# A nanobody against a fibronectin type-III domain protein from Geodia barretti

Target sequence: MFVSGIVTNIRLSSCNVLLWDTPRDGGKCISEYKVRLYNGRTYGSSDQRSIVSVRGRNMTINWIPSTGTVSINVRAKNGVGLAKAWSSTFHLLSEALSCDITEGLAANSTL

Starting nanobody: DVQLVESGGGLVQPGGSLRLSCAASESISSDNVEAWYRQGPGEQRELVAVITGRGKPAYADSVKGRFTISRDNAKNMVYLLMSNLRPEDTAVYYCNRNSQYPWGQGTQVTVSS

Folding the sequences together gives this model.
Amino acid sequence: MFVSGIVTNIRLSSCNVLLWDTPRDGGKCISEYKVRLYNGRTYGSSDQRSIVSVRGRNMTINWIPSTGTVSINVRAKNGVGLAKAWSSTFHLLSEALSCDITEGLAANSTL
Amino acid sequence: DVQLVESGGGLVQPGGSLRLSCAASESISSDNVEAWYRQGPGEQRELVAVITGRGKPAYADSVKGRFTISRDNAKNMVYLLMSNLRPEDTAVYYCNRNSQYPWGQGTQVTVSS
Repeated sequence: MFVSGIVTNIRLSSCNVLLWDTPRDGGKCISEYKVRLYNGRTYGSSDQRSIVSVRGRNMTINWIPSTGTVSINVRAKNGVGLAKAWSSTFHLLSEALSCDITEGLAANSTL
Repeated sequence: DVQLVESGGGLVQPGGSLRLSCAASESISSDNVEAWYRQGPGEQRELVAVITGRGKPAYADSVKGRFTISRDNAKNMVYLLMSNLRPEDTAVYYCNRNSQYPWGQGTQVTVSS
């Protein structure tokens, strides 16, 4: 029995829903995923972001640390423990997450 | 597997324009966020622009109003139209998706008089 594999293929399945591929489970079911969101390139002790746990392979982003570049990593956990590493960093610009702009009057729908 | 090939770079005077292209070797999910990055001399790679699978663009503050990202899903192409170029835009430009692909060679953009 081993820890799960490293999460891959982080993507955006709607305006604010993260989605990723299920890694190998290491011989035990994956119980949850840890997701971290932060600004800048390096997650640091001075960051005020929380690590969020979710049970499925997706997560709705309903809060971001600040405007600008947002960095996201995902890490699986099974009964043995956490995967050996976080995923590669998925980068976004915070404006890409706005559902209201995509669905609102200022979006491409007025043209 | 999937290879990303950047092109369209070159030498341009300040105020000039260039259009960068990114060709993917295979069809890719519309869930993917396509992105352009750049890396100046001695600097770390920075995110410049993204476009979602729904076609919503977003830009770093340093390039807003000057750069336009677009995608052509039928051709598996991503473009970066750069206008009103400045010397500080000098960098190697890369496209990438979800950090899944190896970084390509990039395309050099040099803005100099």

The site centres on target strand residues R11 to S13 and F90 to L93, with helical E95 and A96 alongside. All three binder CDRs reach it, while framework residues Y37, Q44, L47 and K64 meet target H91, R41, L93 and E95, respectively. Numbering is sequential along each chain, rather than by an antibody scheme. Every structure, gain, loss and tie described here is computed, not measured.

## The CDR1 and CDR2 face

The first step is E34->M in CDR1, and engagement of the target is predicted to wane. E34 has no steady target contact, yet the variant finds no reliable pose, so the contacts leave this loss unexplained. The starting design remains the current lead.

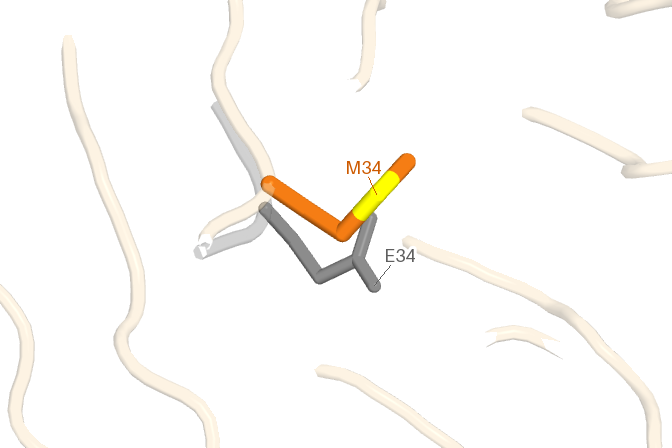
E34->M, with no target residue near enough to draw; close-ups show old side chains in gray, new ones in orange and target residues in blue. Throughout, dashed lines are the polar contacts of just the one model drawn; the discussion ignores those that don't recur across predictions.

One would expect the D31->Y variant to bind more weakly than the current lead. In CDR1, D31 packs against target R11, forms a salt bridge with it and shares a backbone hydrogen bond with target L12. Tyrosine gives up the charge and adds bulk, either of which might explain its uncertain placement.

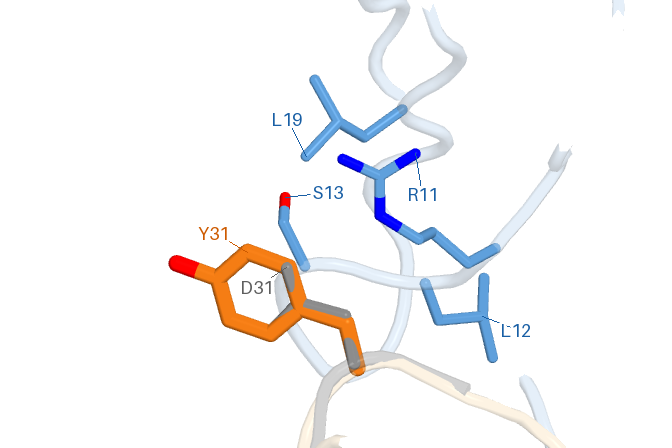
D31->Y beside target R11, L12, S13 and L19.

The binder with D31->W, A58->V and S99->Q should bind far less avidly, and its pose is unresolved. In the lead, A58 of CDR2 rests against target L93, E95 and A96, and S99 of CDR3 hydrogen-bonds to the target's T89 backbone. All three side chains grow, but their effects cannot be separated.

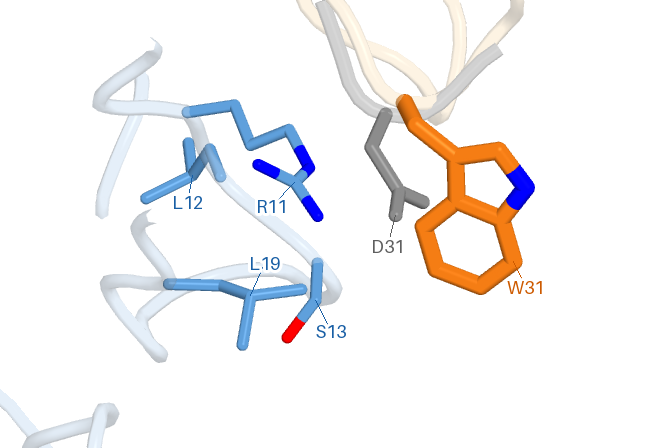
D31->W, laid onto the earlier pose, near target R11, L12 and S13.

With G55->H in CDR2, predicted binding falls sharply and no dependable pose emerges. G55 makes no steady target contact. Glycine may allow a loop conformation, or a close approach, that a side chain prevents.

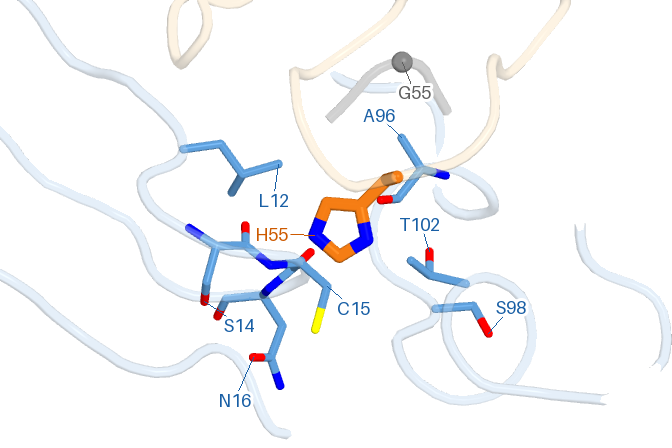
G55->H, laid onto the earlier pose, near target S14, C15, A96 and S98.

For D31->Q, V33->L and N98->M together, modelled engagement drops steeply, leaving the binder's position uncertain. In the lead, V33 of CDR1 sits against the hydrophobic target residues L12, F90 and L92, and N98 of CDR3 also leans on F90. Reshaping these contacts or removing the charge at 31 could be responsible.

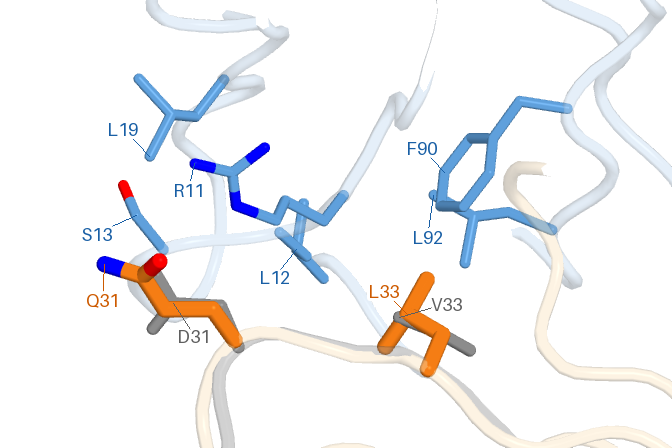
D31->Q and V33->L, laid onto the earlier pose, with target R11, L12, F90 and L92.

## CDR2 beside target L93 and A96

One would expect V50->G to weaken binding greatly. V50 packs against target L93, and glycine removes that nonpolar surface altogether, plausibly explaining why the variant lacks a settled pose.

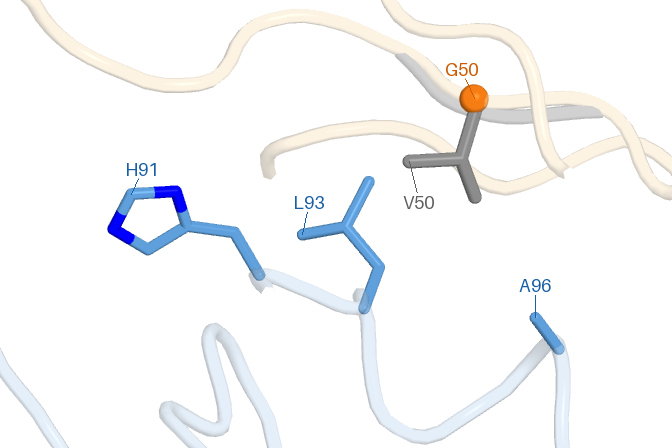
V50->G, laid onto the earlier pose, near target H91, L93 and A96.

The binder with N32->I, V50->T and G55->S should bind much less avidly, and it cannot be placed reliably. N32 of CDR1 only grazes target N9 and R11. Threonine brings a hydroxyl to the contact with target L93, and serine replaces the CDR2 glycine. Both are possible liabilities, but no mutation is isolated here.

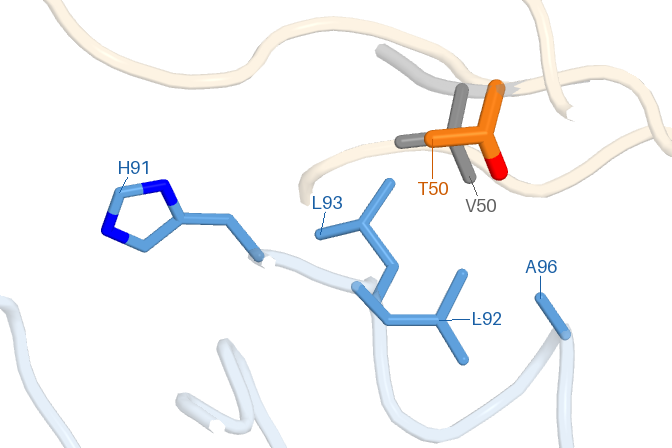
V50->T near target H91, L92, L93 and A96.

T52->A in CDR2 sends predicted binding far below the current lead. T52 only brushes target L12 and A96, yet the alanine variant has no convincing pose. Threonine's branched shape or hydroxyl may support the loop itself.

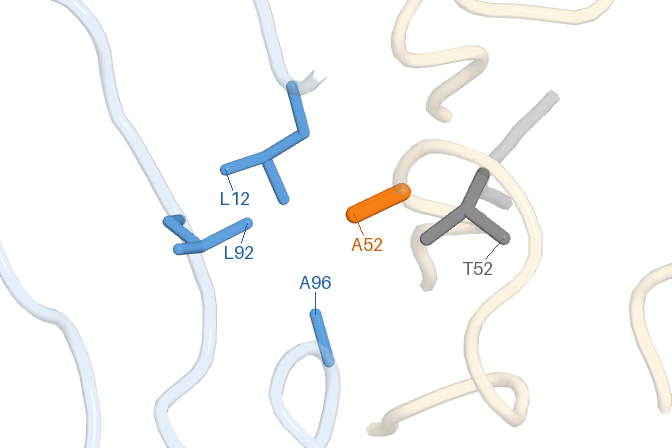
T52->A near target L12, L92 and A96.

## CDR1 and the neighbouring loops

With N32->S, engagement is predicted to intensify, and this variant becomes the current lead. Serine still only skims target R11. New packing appears elsewhere, between binder R54 and target C15 and between binder N98 and target H91, suggesting an indirect adjustment of the loops.

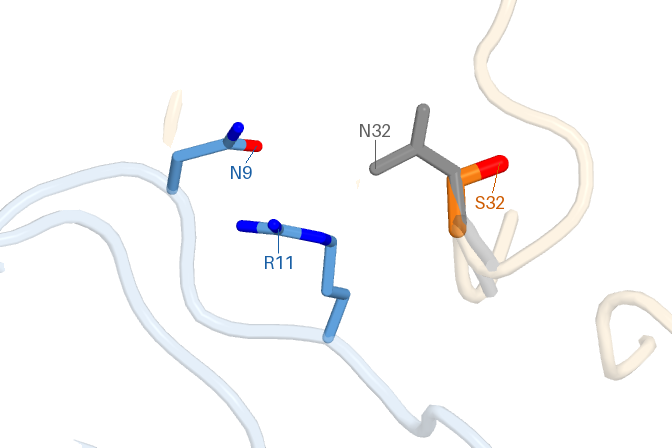
N32->S beside target N9 and R11.

One would expect the variant with D31->L, A58->L and Y59->D to bind far more weakly. It removes the acid facing target R11, enlarges the side chain against target L93, E95 and A96, and puts a charge where Y59 of CDR2 lightly touches L93. No reliable pose remains to distinguish these effects.

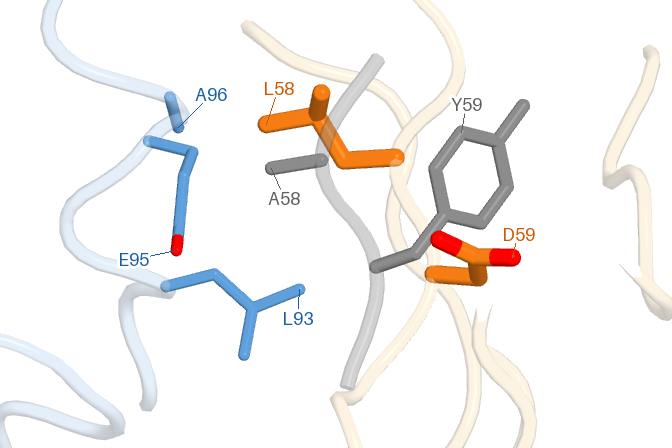
A58->L and Y59->D near target L93, E95 and A96.

The binder with S32->N, E34->L and Y101->P should bind more avidly, and it becomes the current lead, with asparagine restored at 32. None of the new residues, including P101 in CDR3, touches the target steadily. Binder N98 gains packing on target R11, while S99 gains packing on target F90 and a hydrogen bond to the H91 backbone. Binder Y37 and N98 lose their hydrogen bonds to H91, and N98 its packing there. CDR3 appears to shift, though no single mutation can be credited.

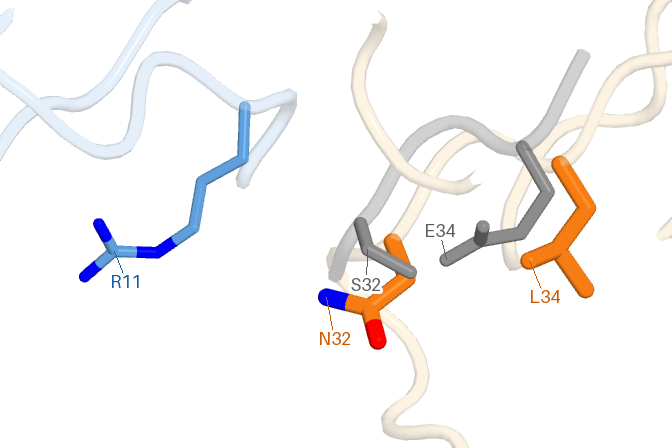
S32->N and E34->L with target R11.

With A58->R, predicted binding is down sharply and the pose becomes uncertain. Target E95 might seem a natural partner for arginine, but alanine already packs against it and against target L93 and A96. There is probably little room, consistent with the earlier combinations carrying valine or leucine here.

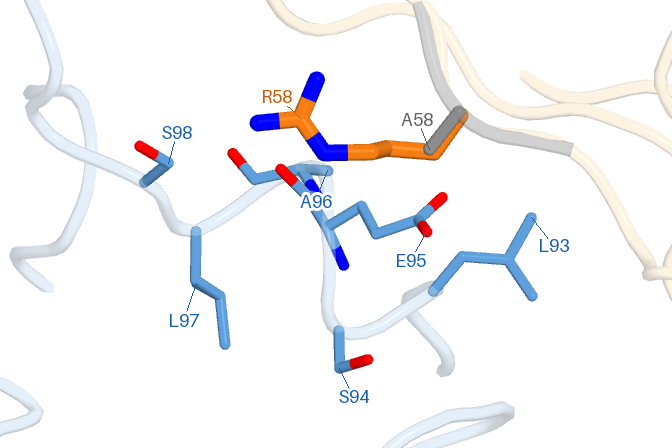
A58->R, laid onto the earlier pose, beside target L93, E95 and A96.

For V33->I, modelled engagement wanes. Isoleucine keeps the packing on target L12 and L92 but loses F90, and binder R54 loses its contact with target C15. This hydrophobic patch seems sensitive to even one extra carbon.

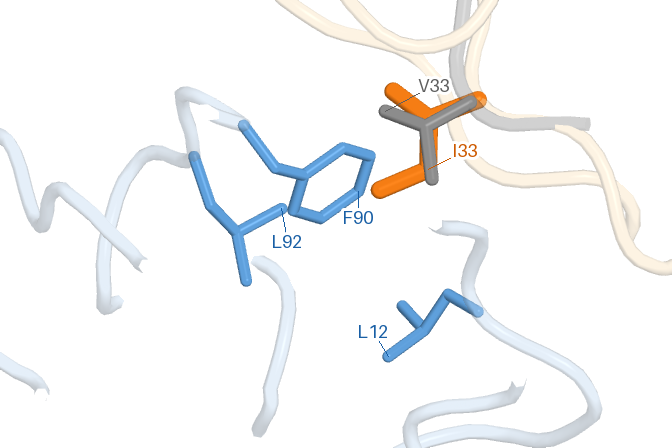
V33->I against target L12, F90 and L92.

## CDR3 and the interface rim

One would expect S99->G to bind more weakly than the current lead. Serine packs on target F90 and hydrogen-bonds to the H91 backbone, whereas glycine merely grazes target T89 and H91. The small polar side chain probably helps hold CDR3 against this strand.

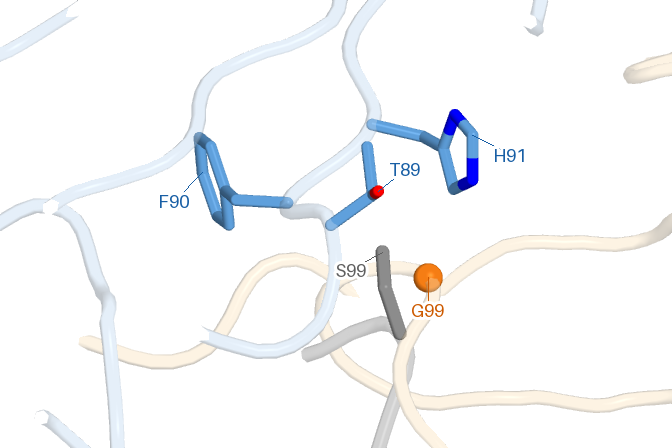
S99->G beside target T89, F90 and H91.

The binder with K56->Q should bind about as avidly as the current lead, which is retained. In this lead, K56 of CDR2 has only glancing contact with target E95, A96, S98 and E103, while glutamine packs on A96. The positive charge appears to contribute little despite the nearby acids.

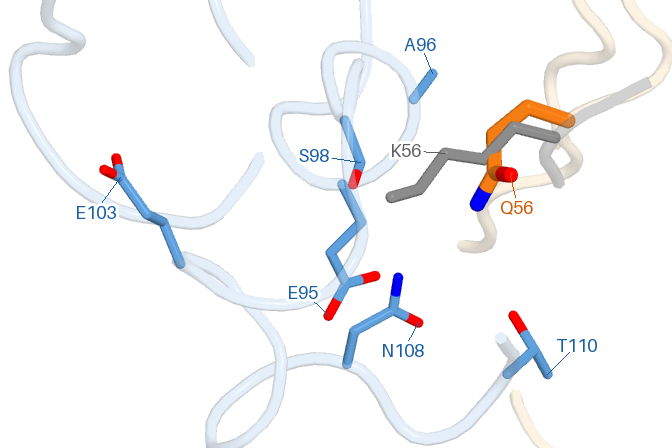
K56->Q near target E95, A96, S98 and E103.

With N32->D, predicted binding is up, and the mutation is carried forward. Neither residue contacts the target steadily. A longer-range attraction to target R11 or a change in CDR1 conformation is conceivable, but the contacts supply no explanation.

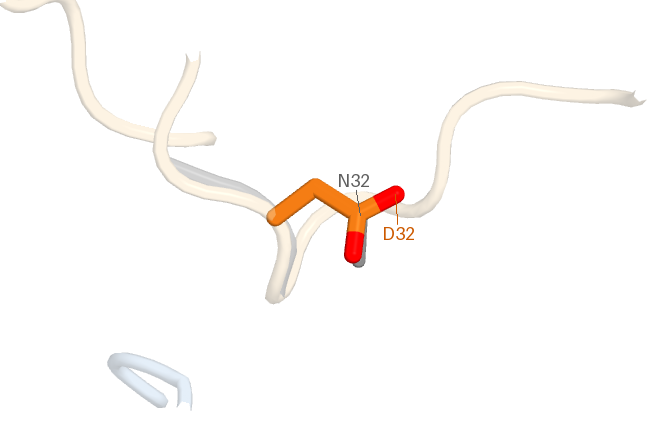
N32->D, with no target residue near enough to draw.

For T52->M, engagement is predicted to fall steeply. Methionine packs on target L12, C15 and A96, where threonine makes only light contact, but binder K56 loses its packing on A96 and N98 its packing on target F90. Since alanine also fares badly, this position seems to need threonine's particular size and shape.

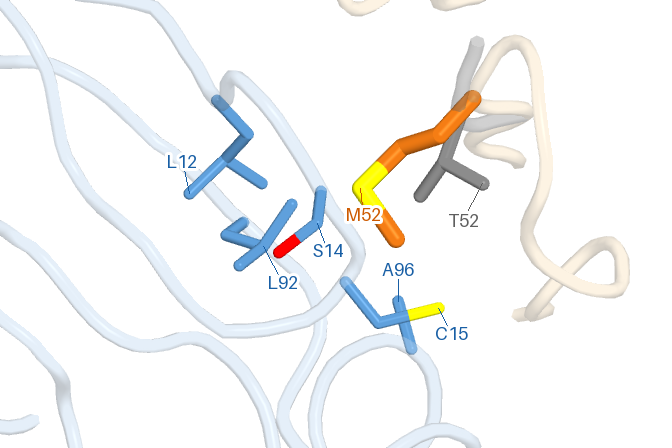
T52->M among target L12, C15, L92 and A96.

## The assembled interface

The best design overall carries N32->D, E34->L and Y101->P, and its sequence is: DVQLVESGGGLVQPGGSLRLSCAASESISSDDVLAWYRQGPGEQRELVAVITGRGKPAYADSVKGRFTISRDNAKNMVYLLMSNLRPEDTAVYYCNRNSQPPWGQGTQVTVSS

It is predicted to bind far better than the starting design, although its modelled interface is only moderately certain.

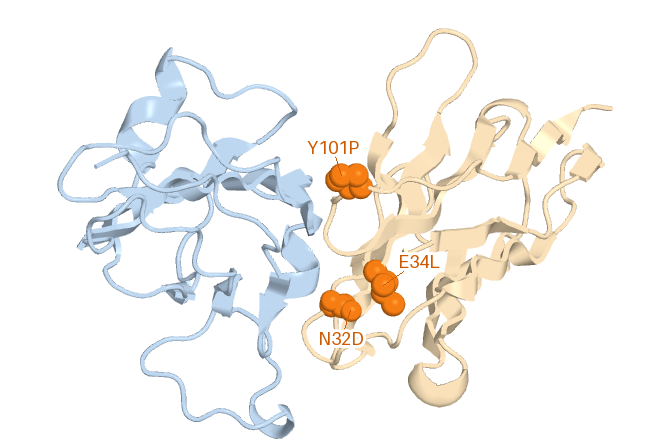
The final complex, with the target in pale blue, the binder in pale orange and side chains differing from the start as orange spheres.

The predictions favor compact nonpolar side chains on the target's hydrophobic surface: binder V33 against L12, F90 and L92, V50 against L93, and A58 against L93, E95 and A96. They favor keeping T52 and G55 in CDR2, and a small hydrogen-bonding serine at 99 beside target F90 and H91. Aspartate remains preferred at 31, where the final model shows packing on target R11 and S13 and the backbone bond to L12, but no longer the salt bridge.

Binder N98 also packs on target R11 and F90. Framework contacts, untested by mutation, complete the site: binder L47 on target H91 to L93, Q44 and R45 hydrogen-bonded to target R41, and K64 paired with target E95.

The predicted gains come from positions with little direct contact, namely 32 and the combination including L34 and P101, while position 56 accepts lysine or glutamine. The models argue against added bulk at 31, 33, 52, 55 and 58, and against trimming the side chains at 50, 52 and 99.